Q: The target is a chemoreceptor zinc-binding domain-containing protein from a mine drainage metagenome: MINKKLALHSVLKAKASHLKWLSYAQGMVDGIDCPLDSIPIQSTECEFGKWYYGEGREMLAELVLFHALEPPHEILHSLYKKIYELVQQRQMDEARKHMPGFLEVSRNLLETISFLEQEIDSFPPNH

The starting design is a 68-residue minibinder: MDELERFLNSDDWSGEDARRRRIIRRLLEMIARSDPDRARRLRRFARRFARLTGFDTPFVLDAIDAAD

Modelled complex:
Amino acid sequence: MINKKLALHSVLKAKASHLKWLSYAQGMVDGIDCPLDSIPIQSTECEFGKWYYGEGREMLAELVLFHALEPPHEILHSLYKKIYELVQQRQMDEARKHMPGFLEVSRNLLETISFLEQEIDSFPPNH
Amino acid sequence: MDELERFLNSDDWSGEDARRRRIIRRLLEMIARSDPDRARRLRRFARRFARLTGFDTPFVLDAIDAAD
């Protein structure tokens, strides 16, 4: 049985981690100096990814919308890898051209999180 | 629609394809149980999910649009 309050807290923490990662990725494209360790290329290494394949999976694997998070998250890291490579080649204008699509996929991930939160919120409260 | 049932219940699928079909099935169930406003948002989400995952065939998109 899912602990509703704990699950919602866990998802909110994961969402915050994604937004932080996104903020650093935007900063990189804007020329802001930040550590590359803060913006991992591999989907399993960012804080959202660590949650998704660890604590999140343990807690939420029975929910269909939890699994719907994976495709947009994987696509997001694939797009990030492309943007990262362009930045490393100093092709900043070309990197910026990919940002609208990158941000659109991030919005899709956040929408999936929103529906997941609604699904968790529909469960009876713990006693 | 027998074709939708065969698609959703196919034994002839990979693990990744199986997960995607299960997600689509659940979304169709959620749409059918939702009020019109929530159903509209879920339908939009389901179409986007199908496009992102490469499951956006006319058959799947028609099934999403027909769910109510």

Where do they meet?

A: On a helical surface of the target. Binder helix 2 lies against target V64, L65, H67 and A68 and forms a salt bridge to E119. Helix 3 covers target A68, P71, I75, N108, E111, T112 and F115. Every structure and binding outcome here comes from computation, not measurement.

Q: Call the best design so far the parent. Binder I23, in helix 2, rests against target V64, H67 and A68. Does I23W undermine what the parent does well?

A: Yes, predicted binding weakens. No reliable pose emerges, but tryptophan may be too bulky here.

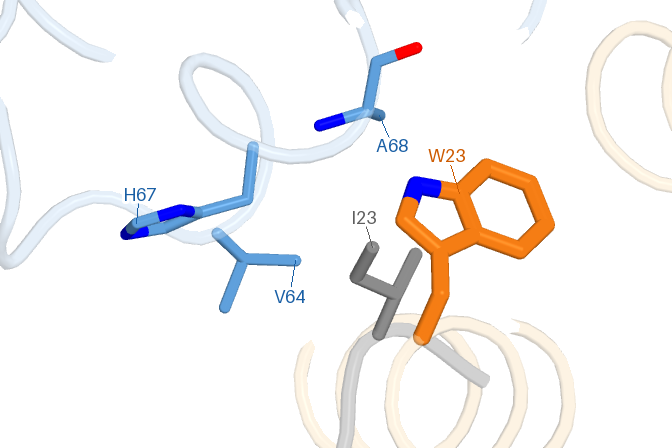
I23W beside target V64, H67 and A68, with the old side chain gray, the new one orange and target residues blue. Dashes in these pictures mark polar contacts in a single prediction; only those that persist from model to model count as bonds in the text.

Q: Binder R22 grazes target V64, while F45, in helix 3, lies against E111, T112 and F115. If the parent acquires R22I/F45A, which way does binding move?

A: Downward, in the prediction, and the pose is uncertain. Losing the aromatic ring plausibly leaves a gap, though R22I may contribute.

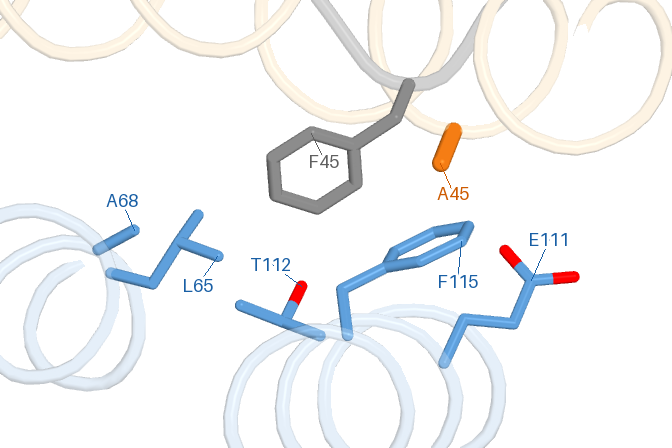
F45A with target E111, T112 and F115.

Q: Does F45K/F49I damage the interface? It replaces that same ring and binder F49, which touches target A68 and P71.

A: Yes, binding is expected to suffer. The new contacts are unclear, but removing two neighboring rings probably strips helix 3 of much of its packing.

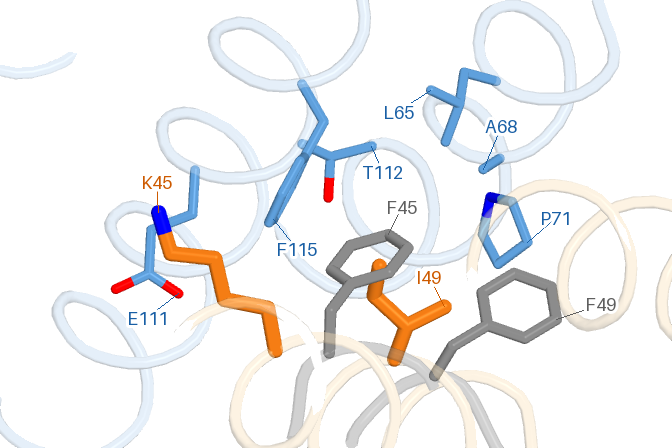
F45K/F49I with target A68, P71, T112 and F115.

Q: Binder L52, a turn beyond F49, touches target I75. Does F49G/L52Y undercut the parent?

A: Yes, modelled binding falls, with no dependable placement. Glycine can destabilize a helix and tyrosine needs more room than leucine, so either could be responsible.

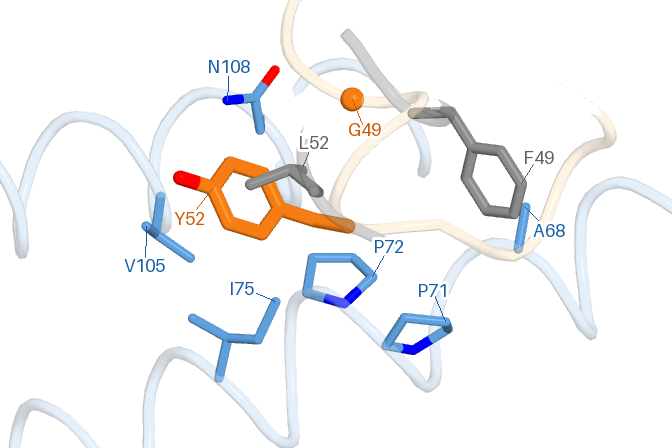
F49G/L52Y with target A68, P71 and I75.

Q: Earlier in helix 3, binder R38 brushes target Q118 and L42 leans on target F115. Where would R38S/L42V take binding?

A: The forecast is downward, with the pose unresolved. The shorter side chains may fail to reach their partners.

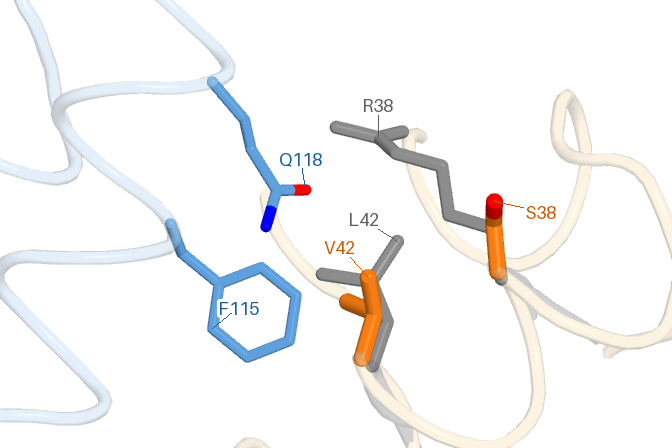
R38S/L42V laid onto the parent's pose, beside target F115 and Q118.

Q: The parent is still the starting design, with F45 against target E111, T112 and F115, and F59, in helix 4, making no lasting contact. Does F45H/F59V harm the interface?

A: No, it is predicted to help, and this variant becomes the parent. H45 keeps the old packing partners, adds target N108, and hydrogen-bonds to N108, E111 and T112. Binder M30 also reaches target F115. A polar ring seems to suit this partly polar patch, although the effect of F59V cannot be separated out.

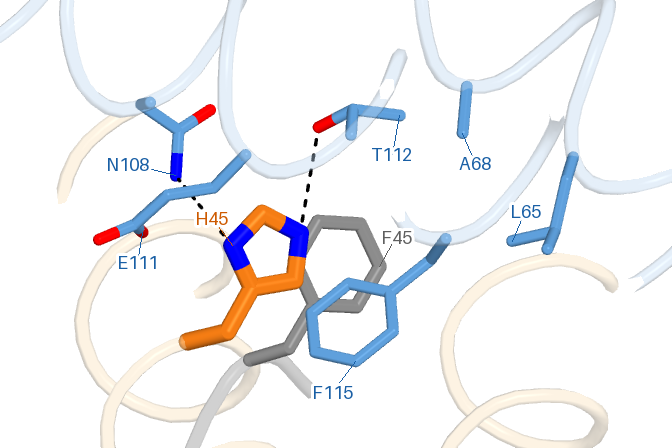
F45H with target N108, E111, T112 and F115.

Q: Binder M30, in helix 2, now touches target L65 and F115. Does M30E undermine that arrangement?

A: Yes, computed binding drops and no clear pose remains. Burying a carboxylate against two hydrophobic side chains is probably costly.

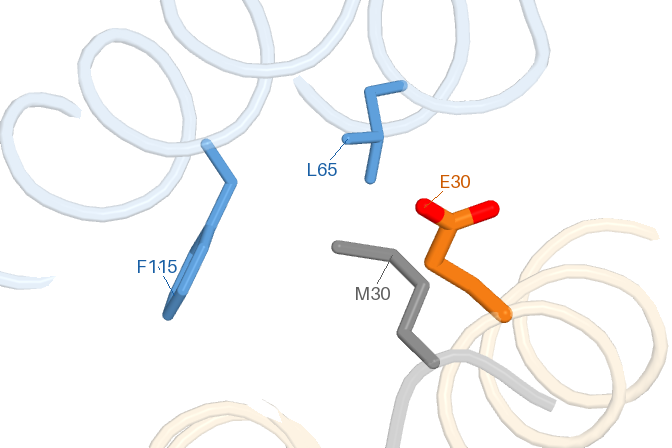
M30E with target L65 and F115.

Q: Suppose M30F/H45N replaces both that methionine and the hydrogen-bonding histidine. Which way does binding go?

A: Steeply downward, by prediction. With no trustworthy structure, the reasons are guesses: rigid phenylalanine may not fit where methionine bends, and asparagine offers hydrogen bonds without a ring to pack.

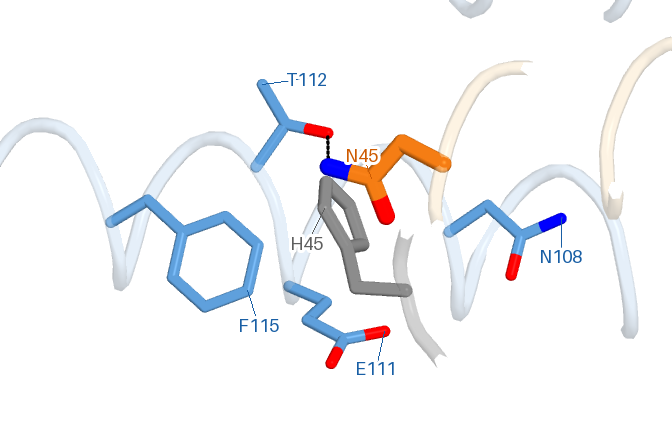
H45N with target N108, E111, T112 and F115.

Q: In this parent, R38 hydrogen-bonds to target Q118, and L42 still meets target F115. Is R38L/L42M damaging?

A: Yes, predicted binding suffers badly, and the pose is undetermined. Leucine cannot make that side-chain hydrogen bond, and methionine may fit less snugly at position 42.

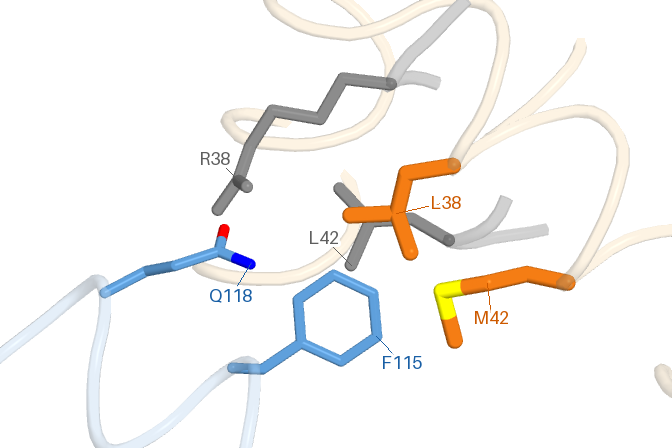
R38L/L42M laid onto the parent's pose, beside target F115 and Q118.

Q: Binder L52 currently contacts target I75 and N108. Does L52I compromise the parent?

A: No, it builds on it in the prediction and is carried forward. I52 keeps target N108 and trades I75 for P72 and V105. Binder R51 gains a salt bridge to target E104, and R48 settles against target R107 and N108, while binder I23 and T53 lose packing with V64 and P71, respectively. Branching nearer the backbone seems to reseat helix 3 favorably.

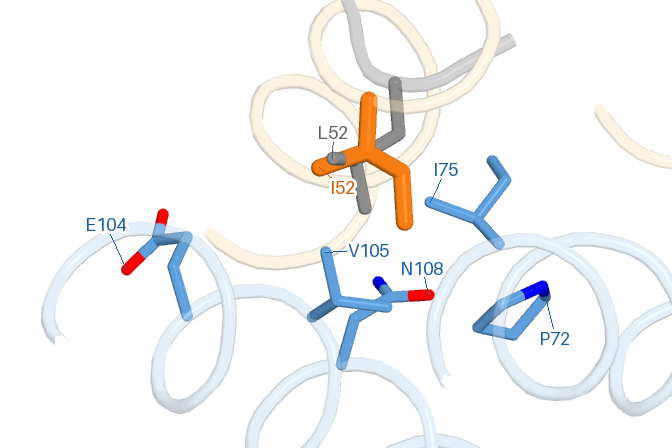
L52I with target P72, I75, V105 and N108.

Q: Binder R20 has no regular partner, and T53 only skims target P71 and I75. Where would R20H/T53V send binding?

A: Upward, as modelled, so both edits stay. H20 grazes target P71, and V53 keeps threonine's light contacts. Binder R48 loses its packing with target R107 and N108, as does I52 with P72. The contacts do not explain the gain.

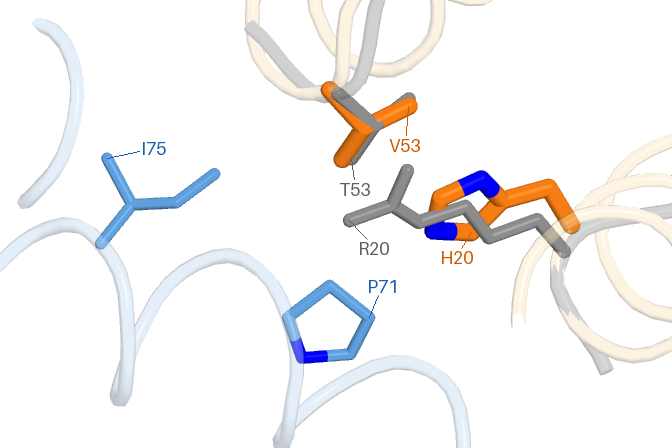
R20H/T53V with target P71 and I75.

Q: Binder R26, in helix 2, lies along target V64 and forms the salt bridge to E119. Does R26E hurt the interface?

A: Yes, a large loss is predicted. E26 still touches V64, but the bridge is gone, and the two acids probably repel. Binder R22 and M30 also lose target V64 and F115, respectively. New contacts from binder R19 to target H67, and H20 to target P71, evidently fail to compensate.

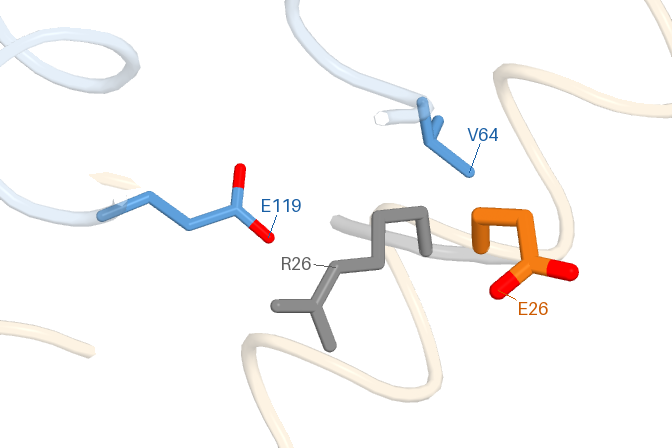
R26E with target V64 and E119.

Q: Does I23A/R26H undermine the parent? It changes the same arginine along with I23, now resting on target A68.

A: Yes, severely, according to the prediction, which offers no firm pose. Alanine probably gives up packing, while histidine, shorter and mostly neutral, is a poor substitute in a salt bridge.

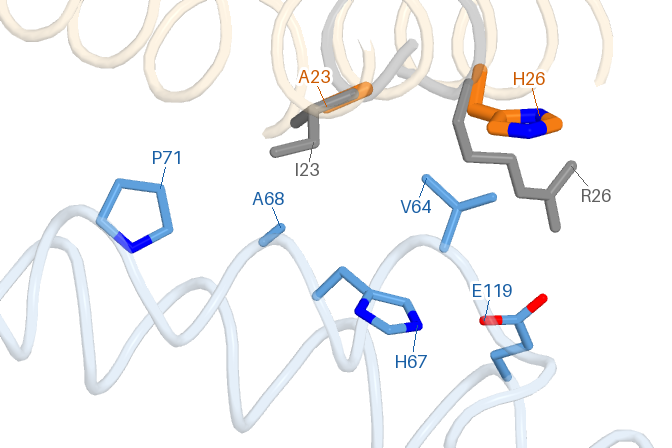
I23A/R26H laid onto the parent's pose, beside target V64, A68 and E119.

Q: Binder H20 lightly touches target P71, and L42 sits against target F115. How would binding shift with H20S/L42F?

A: A steep fall is expected, with no settled placement. Phenylalanine may crowd F115, though H20S could share the blame.

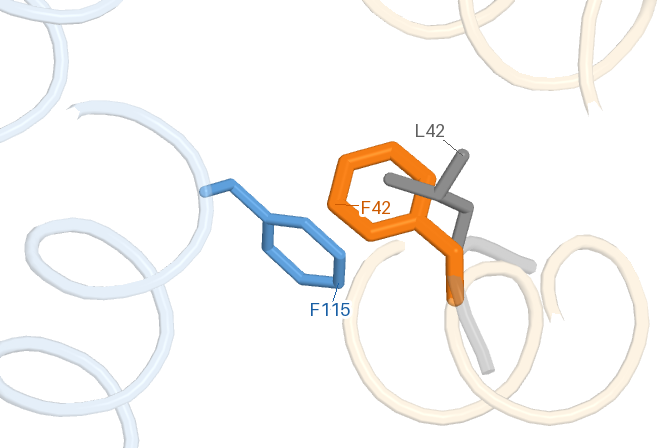
L42F laid onto the parent's pose, beside target F115.

Q: Binder R19 and R51 form salt bridges with target E70 and E104, respectively. Does R19T/R51M damage the interface?

A: Yes, computed binding suffers greatly. The pose is unclear, but neither replacement is charged, so each contacting helix presumably loses an electrostatic anchor.

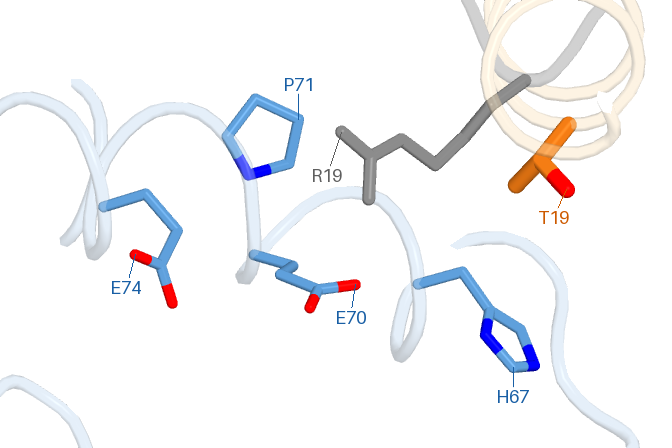
R19T with target H67, E70, P71 and E74.

Q: Binder I23 meets target A68, and V53 brushes target P71 and I75. Does I23L/V53I work against the parent?

A: Yes, predicted binding declines. L23 reaches target H67, A68 and P71, and I53 keeps the light contacts. Binder R41 gains target F115, and F49 gains A68. However, binder R26 loses its bridge to E119, R22 leaves V64, and M30 leaves F115. The added packing may come at the price of displacing helix 2.

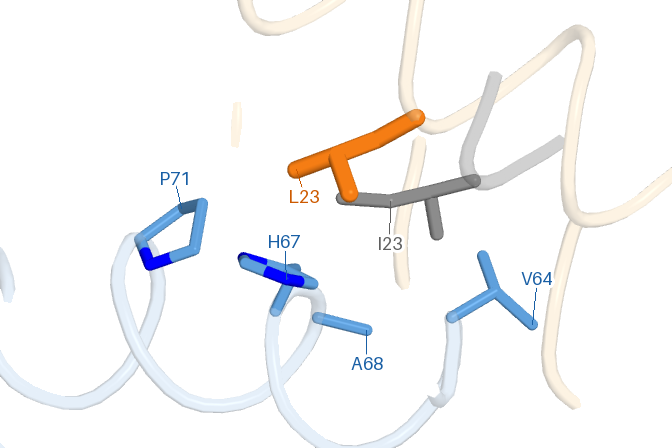
I23L with target V64, H67, A68 and P71.

Q: Binder R19 pairs with target E70, while D62, in helix 4, has no consistent target contact. Which direction does R19K/D62R move binding?

A: Upward, by prediction, making this the new parent. K19 keeps the salt bridge and adds packing against target P71. R62 still has no regular partner on the target.

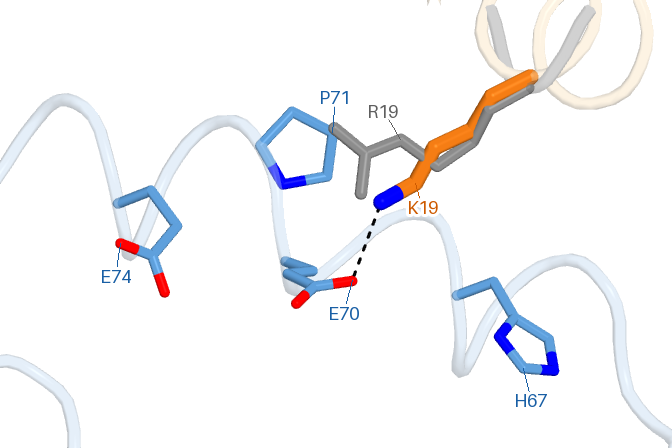
R19K with target H67, E70, P71 and E74.

Q: With K19 touching target E70 and P71, does reverting it through K19R do harm?

A: No, binding is expected to hold about level, and the parent keeps K19. R19 also bridges to E70 and touches P71, so either base seems to serve. That points to D62R as the source of the preceding gain, perhaps through overall charge, since direct contacts do not explain it.

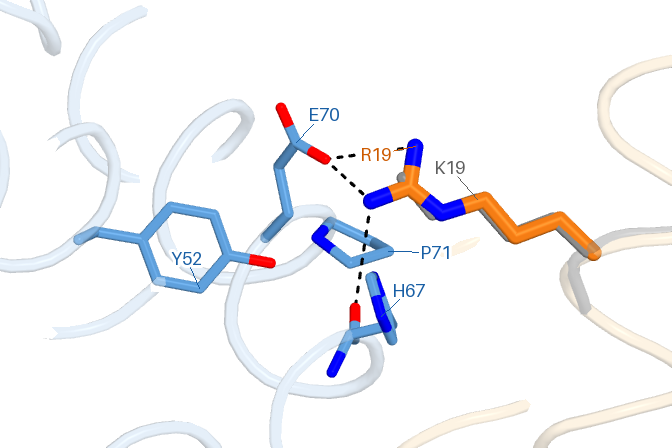
K19R with target H67, E70 and P71.

Q: Does K19R/M30E undermine the parent, whose M30 still lies against target L65 and F115?

A: Yes, modelled binding falls sharply, leaving no reliable pose. Because K19R alone is roughly neutral, M30E is the likely cause, again putting charge against a hydrophobic patch.

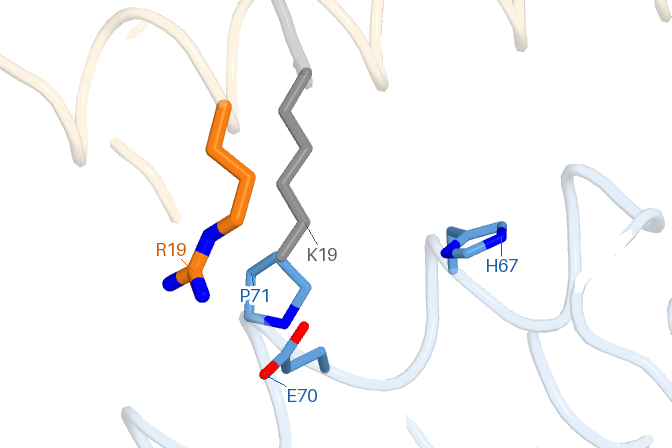
K19R in the K19R/M30E variant, with target H67, E70 and P71.

Q: Which design comes out best overall?

A: The one carrying R19K/R20H/F45H/L52I/T53V/F59V/D62R. It is predicted to bind far better than the start, and its interface is modelled with confidence.

Its sequence is: MDELERFLNSDDWSGEDAKHRRIIRRLLEMIARSDPDRARRLRRHARRFARIVGFDTPVVLRAIDAAD

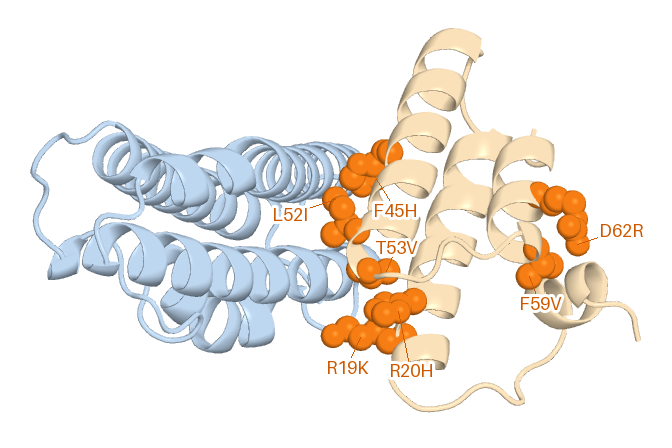
The whole final complex, with the target pale blue, the binder pale orange and side chains that differ from the start as orange spheres.

Q: What does this target want from a binder?

A: The predictions favor a closely fitted hydrophobic center: binder I23 on target A68, M30 on L65 and F115, L42 on F115, F49 on P71, and I52 on V105 and N108. Isoleucine over leucine at 52 is the one gain shown by a single edit. At binder position 45 they favor histidine, which both packs and hydrogen-bonds to target E111 and T112, though it arrives with a second edit.

Around that center, they favor positive side chains facing the target's acids: lysine or arginine at binder position 19 for E70, R26 for E119, R48 for E111 and R51 for E104. Binder R38 adds a hydrogen bond to target Q118. R26 has the most direct support, whereas R48 is never edited and sits near the like charge of target R107.

They disfavor glutamate at binder positions 26 and 30 and tryptophan at 23. Paired edits also suggest avoiding the loss of the rings at 45 and 49, the replacement of L42, and extra packing that costs an established salt bridge.